# Mutational analysis of a minibinder against a Pseudomonadales adhesin domain-containing protein

The target was an adhesin domain-containing protein from a Pseudomonadales bacterium.

Target sequence: MKPLAPTLFGISILACGINAMAAEDEAIRHYTYSLDGIEEVQIDGSIGTMEIHHSQSNELKVELELEGTRRMWVLGKHDVSDIELMDTVHGDRLSLSLKDHDTEHVKVHWRVELPSVERTRINMGVGAIEGEFGDTELTLDLGVGEGDITLVRSLAGRVESSAGVGSAQLRGASDQVNHRAMVSESVYGYGEGSRKMELSVGVGEMKVTLSDSKLNTAQSW

Starting minibinder sequence: SKEEELEKYVEKFIKYSELLIKAMEIAAKQGPDPKIEEILDKAAKYMIIFGEFIIDFYIDILENN

The predicted pose of the binder on its target:
């Protein structure tokens, strides 16, 4: 077996074959990535929903729920059997997207278990993002929609939440500065750590909460 | 100037209106989805408020000439 990267990223194809047998107009796909040599994870969504949870493992896990939608002039739902998560590695960045697929006729729900990584970038066109982020610097950009994000106060440094048109909230940070200019709003403040967190929405609402890391006792034991 | 500020507000309004229209077109193709519909309805209401602000800003410029 050659030690080339395509073989490592090709493992997802075998797992996707098994998942595609579940339904042709809907599917659940599972992907697992090693973050060895990766310092940045970028996830690009289109329209749908995204749930992100921080993970204690050293592997990035992604579950996609795909549901084909009805086309106006075609009987039945859109076939999702050929839709797969695209992954590319460029330098130290792992990028995940559905860019080469027709997502206009597919509802996509992302469920992500994100381990510690130096930098995370989340981009989403339209929808809702709910997330817990841990030990990472974060840039999160949502075009239209709502974000509801929880950060770990002991890890977060400067945190900024902003909305081009709409509202932005930040709770649980110190030294907060709010600025509202007619239809836009931004707020920044500080956690107790050093990770820079920038979260924005074009049109909509962005809510950011810093919580005590000791609230994680419910997940540990 | 106030005229320059008005131009900037109009540019932002156009930018975000185009984003919302594109989102609505994609959502229409995907069919009913209550969560997405709620998001887009809220976004449309925000843009209406923005448009009303721009109109008020323009009227204020005219009344203070």
């Amino acid at each position: 077996m050659k030690p080339l990267a395509p073989t490592l990223f090709g493992i997802s194809i075998l797992a996707c074959g098994i998942n595609a047998m579940a339904a042709e107009d809907e599917a659940i796909r599972h992907y697992t990535y090693s973050l060895d040599g990766i310092e940045e994870v970028q996830i690009d969504g289109s329209i749908g929903t995204m749930e992100i949870h921080h993970s204690q493992s050293n592997e990035l896990k992604v579950e996609l729920e795909l549901e084909g939608t009805r086309r106006m002039w075609v009987l039945g739902k859109h076939d999702v059997s050929d839709i797969e998560l695209m992954d590319t590695v460029h330098g130290d960045r792992l990028s995940l997207s559905l860019k080469d697929h027709d997502t206009e006729h597919v509802k996509v729900h992302w469920r992500v278990e994100l381990p510690s990584v130096e930098r995370t970038r989340i981009n989403m066109g339209v929808g809702a993002i709910e997330g817990e982020f841990g030990d990472t610097e974060l840039t999160l950009d949502l075009g239209v929609g709502e974000g509801d994000i929880t950060l770990v106060r002991s890890l977060a440094g400067r945190v900024e939440s902003s909305a081009g048109v709409g509202s932005a909230q930040l709770r649980g940070a110190s030294d907060q500065v709010n600025h509202r200019a007619m239809v836009s709003e931004s707020v920044y403040g500080y956690g107790e750590g050093s990770r820079k967190m920038e979260l924005s929405v074009g049109v909509g609402e962005m809510k950011v909460t810093l919580s005590d890391s000791k609230l994680n006792t419910a997940q540990s034991w | 100037s106030k005229e320059e500020e008005l131009e900037k507000y109009v540019e932002k309004f156009i930018k975000y209106s185009e984003l919302l229209i594109k989102a609505m077109e994609i959502a229409a193709k995907q069919g009913p989805d209550p969560k997405i519909e709620e998001i887009l309805d809220k976004a449309a209401k925000y843009m209406i408020i923005f448009g009303e602000f721009i109109i008020d800003f323009y009227i204020d410029i005219l009344e203070n000439n």

Every structure and binding outcome described here was predicted computationally rather than measured.

## 1. Ile39Arg

Ile39Arg, in helix 2 of the binder, gave a predicted loss and was discarded. Neither the starting design nor this mutant could be placed reliably on the target, so contacts offered no explanation.

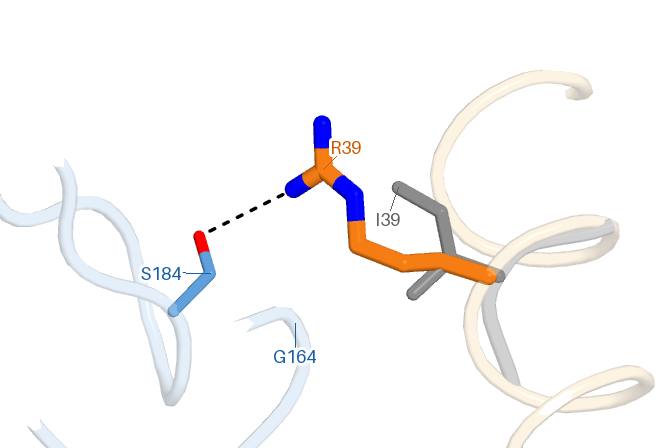
Ile39Arg near target Gly164 and Ser184, with the old binder superimposed on the new pose (old side chain gray, new side chain orange, target residues blue). Here and below, any dashes link polar atoms that lie close in one sampled model; the discussion ignores those that don't recur across predictions.

## 2. Lys29Gln+Tyr46Leu

Lys29Gln+Tyr46Leu was predicted to be damaging. It removed a positive charge from helix 1 and an aromatic ring from helix 2, but without a dependable binding mode neither change could be interpreted. The starting design remained the parent sequence.

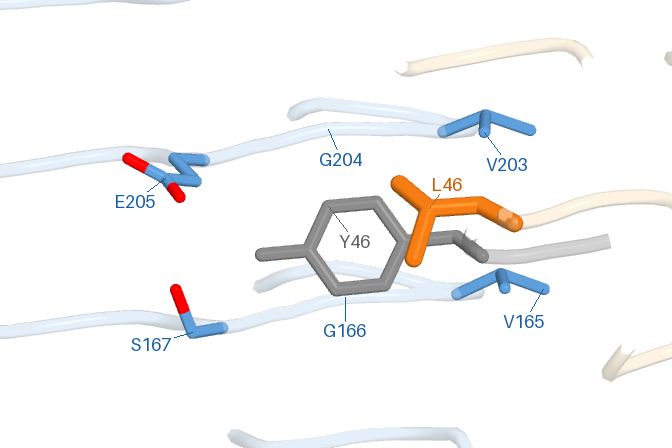
Tyr46Leu beside target Val165, Gly166, Ser167, Val203, Gly204 and Glu205.

## 3. Met47Ile+Phe53Asn

Met47Ile+Phe53Asn produced a large predicted gain and became the parent sequence. With these helix 2 mutations, the previously uncertain complex took on a defined arrangement: binder Ile47 rested against target Val165 and Val203, and binder Asn53 against target Met182. The branched, less flexible isoleucine may have fitted the valines better than methionine, and the smaller asparagine may have relieved crowding. Their separate contributions were not resolved.

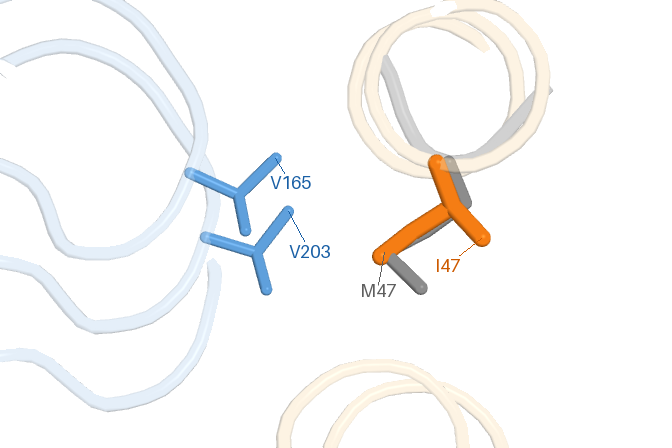
Met47Ile with target Val165 and Val203.

## 4. Glu25Lys

Glu25Lys was predicted to be advantageous and was carried forward. Neither residue at this helix 1 position made a persistent contact with the target, so direct interactions did not explain the gain. A longer-range electrostatic effect of the charge reversal was one possibility.

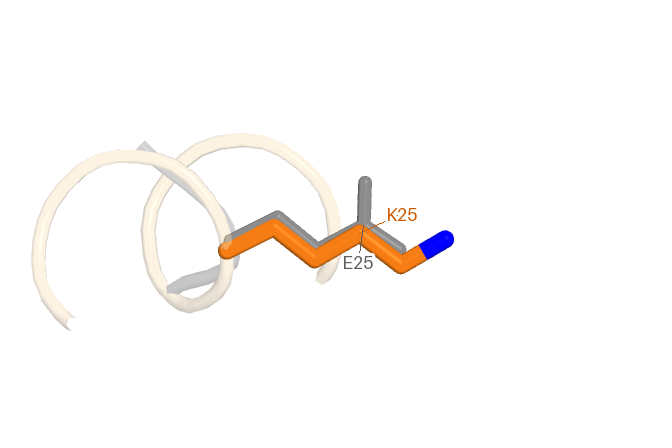
Glu25Lys, with no target residue near enough to be drawn.

## 5. Tyr9Arg+Phe50Ile

A large predicted loss followed Tyr9Arg+Phe50Ile. In the parent sequence, Tyr9 of helix 1 lay against target Met182, while Phe50 of helix 2 covered target Val165, Met182 and Val183. Arg9 only grazed the methionine, and Ile50 reached just the valines. Binder Phe57 also lost target Met182, and binder Tyr46 replaced binder Ile47 against target Val165. Aromatic rings associate favorably with methionine, so dismantling this cluster was a plausible cause, although neither mutation was tested alone.

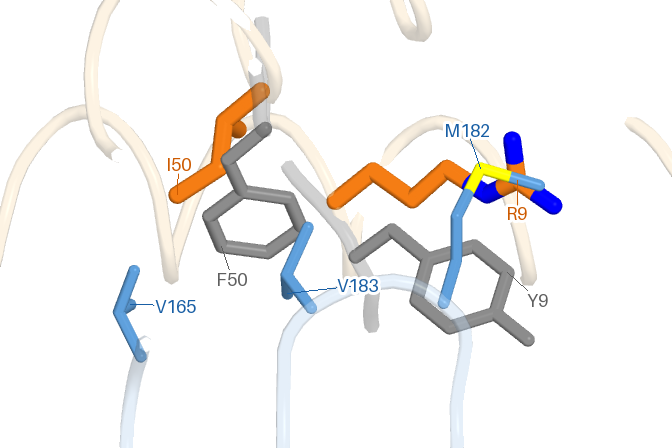
Tyr9Arg+Phe50Ile with target Val165, Met182 and Val183.

## 6. Glu38Arg

Glu38Arg brought a predicted gain and was incorporated into the parent sequence. The glutamate in helix 2 had no stable partner, whereas the arginine formed a salt bridge with target Glu146. Binder Lys35 gave up its own bridge to that residue and settled against target Thr49. Binder Ile26 gained contact with target Val126, while binder Gln30 lost a hydrogen bond to the backbone of target Val106. A long cationic side chain probably suited this acidic part of the target better than another carboxylate.

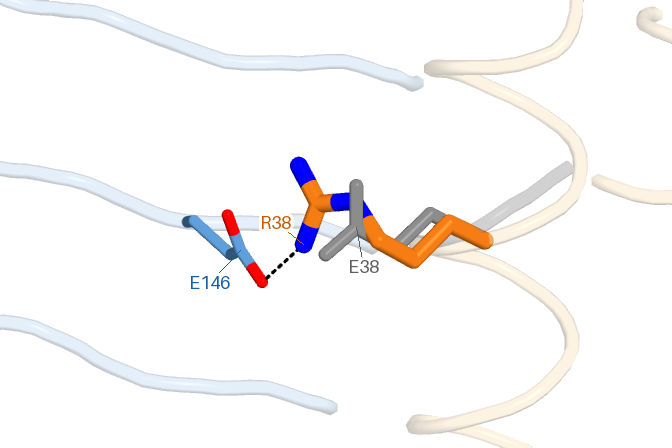
Glu38Arg with target Glu146.

## 7. Lys42Asn

Lys42Asn was predicted to be tolerated, but offered no advantage and was not retained. Lys42 in helix 2 had formed salt bridges with target Glu146 and Glu205, whereas the shorter, neutral asparagine merely brushed Glu146. These bridges apparently added little net benefit, perhaps because pairing charges carries a cost in lost hydration.

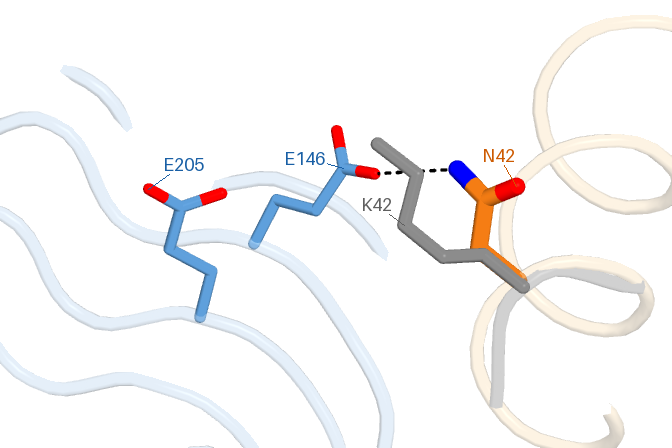
Lys42Asn with target Glu146 and Glu205.

## 8. Tyr16Phe+Leu20Gln

The helix 1 mutant Tyr16Phe+Leu20Gln showed a predicted loss. Like the tyrosine, Phe16 lay across target Gly164, Val165, Gly202 and Val203. Leu20 had only skimmed target Val144, and Gln20 made similarly marginal contact with target Val144 and Val203, while binder Ile39 lost its packing against Val144. A polar amide beside these valines may have been unfavorable, but a role for the missing tyrosine hydroxyl could not be excluded.

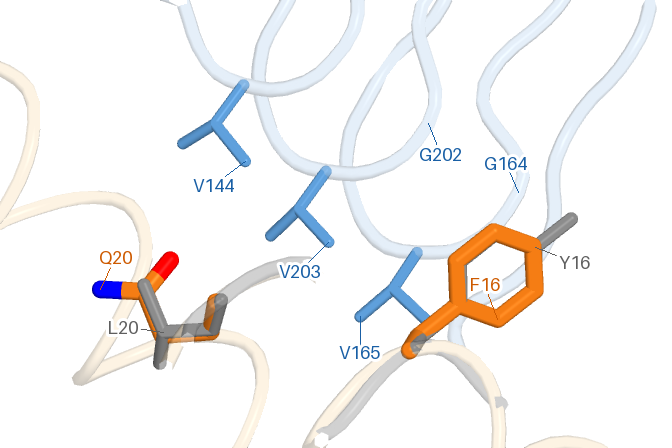
Tyr16Phe+Leu20Gln with target Val144, Gly164, Val165, Gly202 and Val203.

## 9. Gln30Ile+Ile36Leu

Gln30Ile+Ile36Leu was predicted to be damaging. Ile30 in helix 1 kept the glutamine's contacts with target Ile47, Val106 and Lys107 and its backbone hydrogen bond to target Thr69, but its main-chain partner shifted from target His105 to Glu104. Leu36 in helix 2 still met target Ile47.

Binder Lys29 and Asp33 gained salt bridges with target Glu104 and Lys107, respectively, yet Lys29 exchanged its main-chain pairing with target His105 for a different hydrogen bond. Binder Ile26 also lost target Val126, and binder Ile39 lost target Val144. The altered pairing and reduced packing may have outweighed the new ionic contacts.

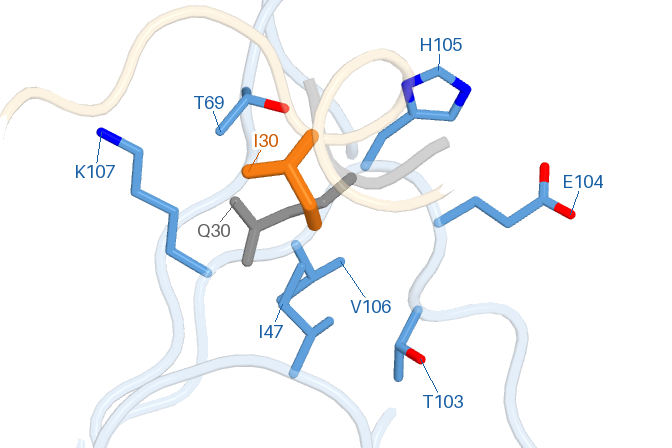
Gln30Ile with target Ile47, Thr69 and the segment from Thr103 to Lys107.

## 10. Arg38Pro+Asn53Phe

Arg38Pro+Asn53Phe caused a large predicted loss. In the parent sequence, Arg38 had paired with target Glu146 and Asn53 had touched target Met182, but the mutant could no longer be positioned with confidence. Proline removed the charge and could have distorted helix 2, while Phe53 restored a residue shared by the earlier designs that lacked a defined binding mode. Either or both could have been responsible.

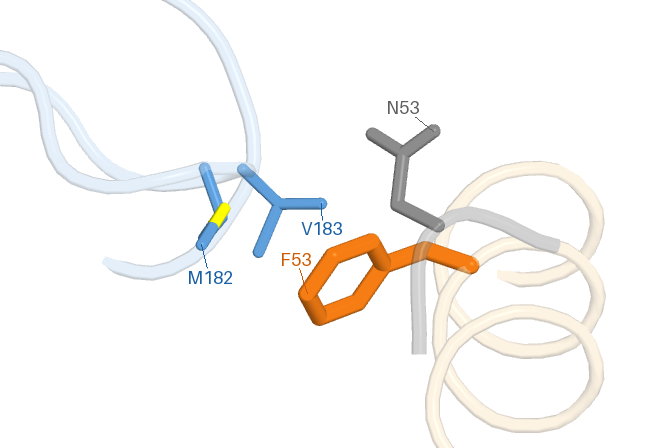
Asn53Phe with target Met182 and Val183.

## 11. Ala23Ser

Ala23Ser left predicted binding essentially unchanged and was not adopted. Both residues at this helix 1 position sat against target Val126 and Val144. Binder Gln30 regained its hydrogen bond to the backbone of target Val106, and binder Ile26 lost target Val126. Serine was presumably small enough to fit despite its polarity.

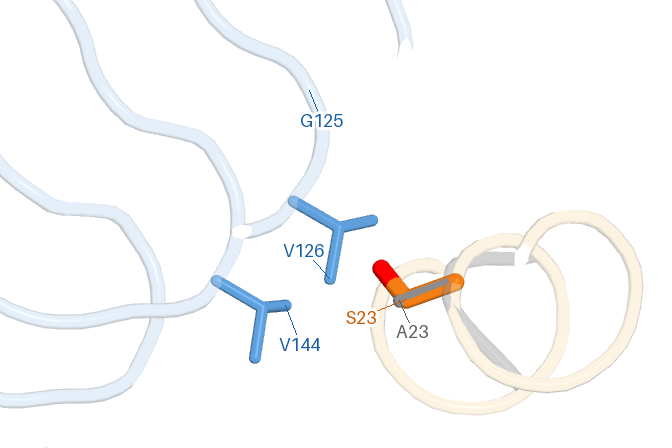
Ala23Ser with target Gly125, Val126 and Val144.

## 12. Lys12Glu

The charge reversal Lys12Glu was predicted to be tolerated, and the parent sequence was kept. Lys12 in helix 1 had made only glancing contact with target Ser184, and the glutamate had no consistent partner, suggesting a peripheral position. Binder Ile26 again parted from target Val126 without evident cost.

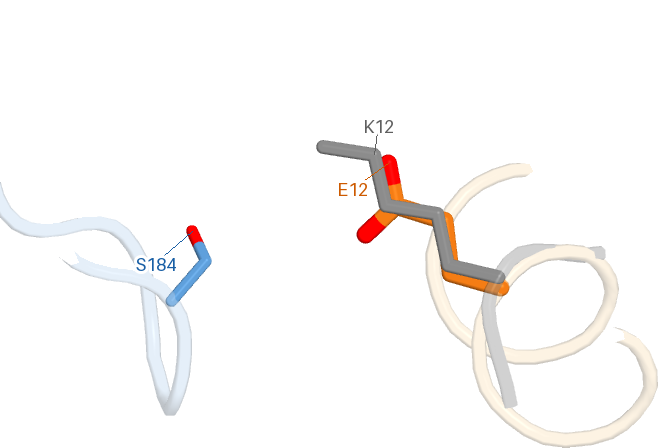
Lys12Glu with target Ser184.

## 13. Gln30Phe+Ile54Thr

Gln30Phe+Ile54Thr was predicted to be severely damaging. Phe30 lay against target Ile47, Thr69, Val106 and Lys107, but lacked the backbone hydrogen bonds that Gln30 had made to target Thr69 and His105. Binder Lys29 also lost its main-chain pairing with His105, and binder Ile26 left target Val126. New salt bridges from binder Lys29 and Asp33 to target Glu104 and Lys107 did not compensate.

Position 54 in helix 2 scarcely reached target Met182 with either side chain. Disruption of backbone pairing by the bulky ring was therefore the more visible explanation, although threonine might also have destabilized the binder's fold.

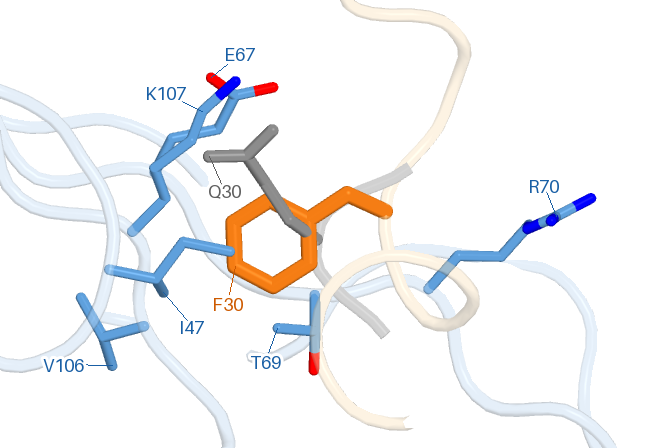
Gln30Phe with target Ile47, Glu67, Thr69, Arg70, Val106 and Lys107, with the old binder superimposed on the new pose.

## 14. Ala27Tyr+Ile39Leu

Neither a gain nor a loss was predicted for Ala27Tyr+Ile39Leu, which was set aside. Tyr27 in helix 1 leaned on target Ile47, which the alanine had hardly reached. Leu39 kept contact with target Gly127, Gly145 and Glu146 but traded Val144 for Ala128, and binder Ile36 gained target Gly48. The added packing either mattered little or was offset by the rearrangement.

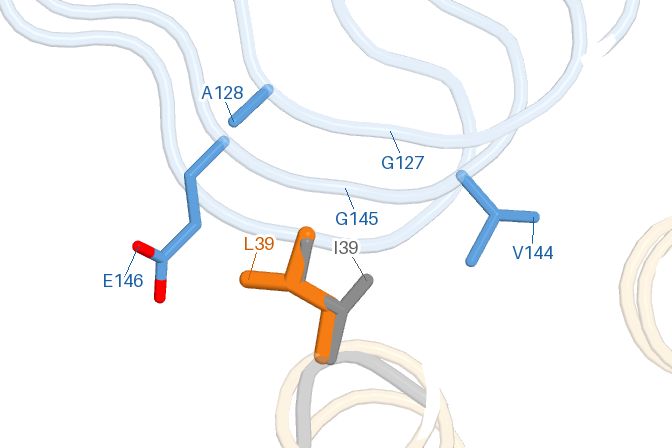
Ile39Leu with target Gly127, Ala128, Val144, Gly145 and Glu146.

## 15. Lys29Ala

Lys29Ala was predicted to be neutral and was not carried forward. Shortening this helix 1 side chain removed its contact with target Glu104 but preserved the main-chain hydrogen bond to target His105. Binder Gln30 added a main-chain bond with target Val106. Position 29 thus appeared to act chiefly through its backbone.

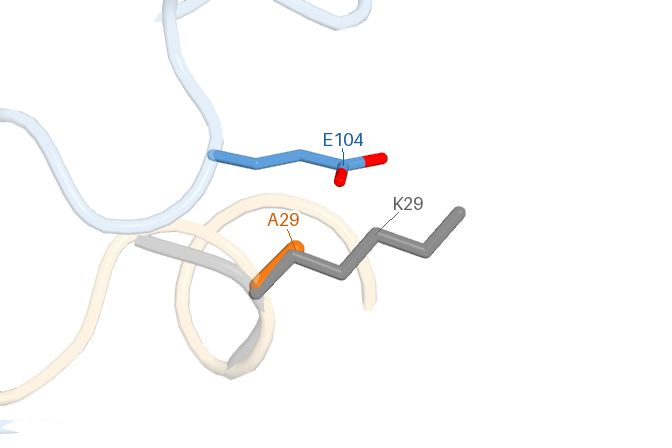
Lys29Ala with target Glu104.

## 16. Lys29Glu

Lys29Glu was predicted to be tolerated, leaving the parent sequence in place. The new carboxylate lay close to the like charge of target Glu104, where lysine had packed, yet the main-chain bond to target His105 persisted. Together with the alanine mutant, this suggested that side-chain charge mattered little here.

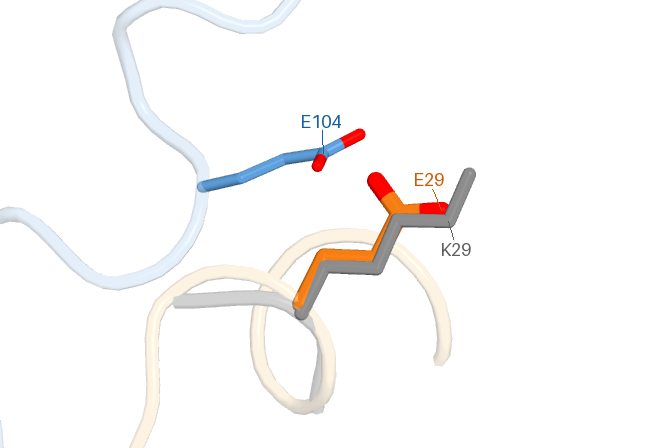
Lys29Glu with target Glu104.

## The resulting design and the preferences of the target

The best design was mutant 6, which carried Glu25Lys+Glu38Arg+Met47Ile+Phe53Asn. It showed a large predicted gain over the start and a confidently modelled interface.

Final sequence: SKEEELEKYVEKFIKYSELLIKAMKIAAKQGPDPKIERILDKAAKYIIIFGENIIDFYIDILENN

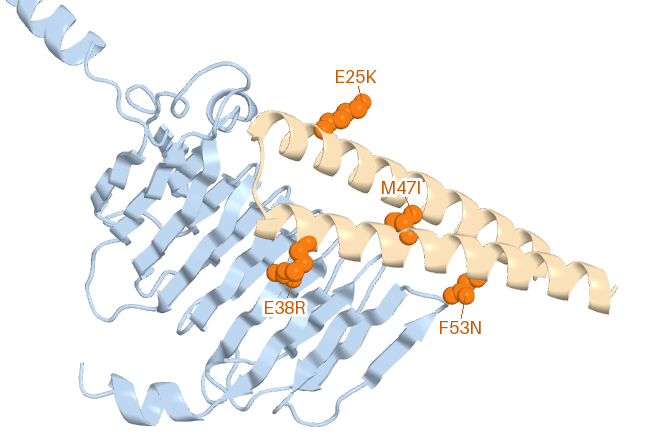
The final complex, with the target in pale blue, the binder in pale orange and the side chains that differ from the start as orange spheres.

The predictions favored a largely hydrophobic binder face against the target's valine- and glycine-rich strands and loops. Binder Tyr16 and Ile47 covered target Val165 and Val203, while binder Leu19, Ala23, Ile26 and Ile39 supplied aliphatic packing around target Val126 and Val144. Around target Met182, the preferred combination was aromatic residues at binder positions 9, 50 and 57, with asparagine at 53. Polar recognition was best served by arginine at binder position 38, opposite target Glu146, and by glutamine at 30, with the backbone of positions 29 and 30 paired to target His105. Lysine was preferred to glutamate at binder position 25, whereas positions 12, 23, 29 and 42 accepted the single substitutions tried.

The predictions argued against Arg39 in the starting binder and, with less certainty because the mutations came in pairs, against removing the aromatics at binder positions 9 and 50 or introducing Gln20, Pro38, Phe53 or a bulky hydrophobic residue at 30. Overall, they favored preserving nonpolar packing and backbone hydrogen bonds over adding salt bridges at their expense.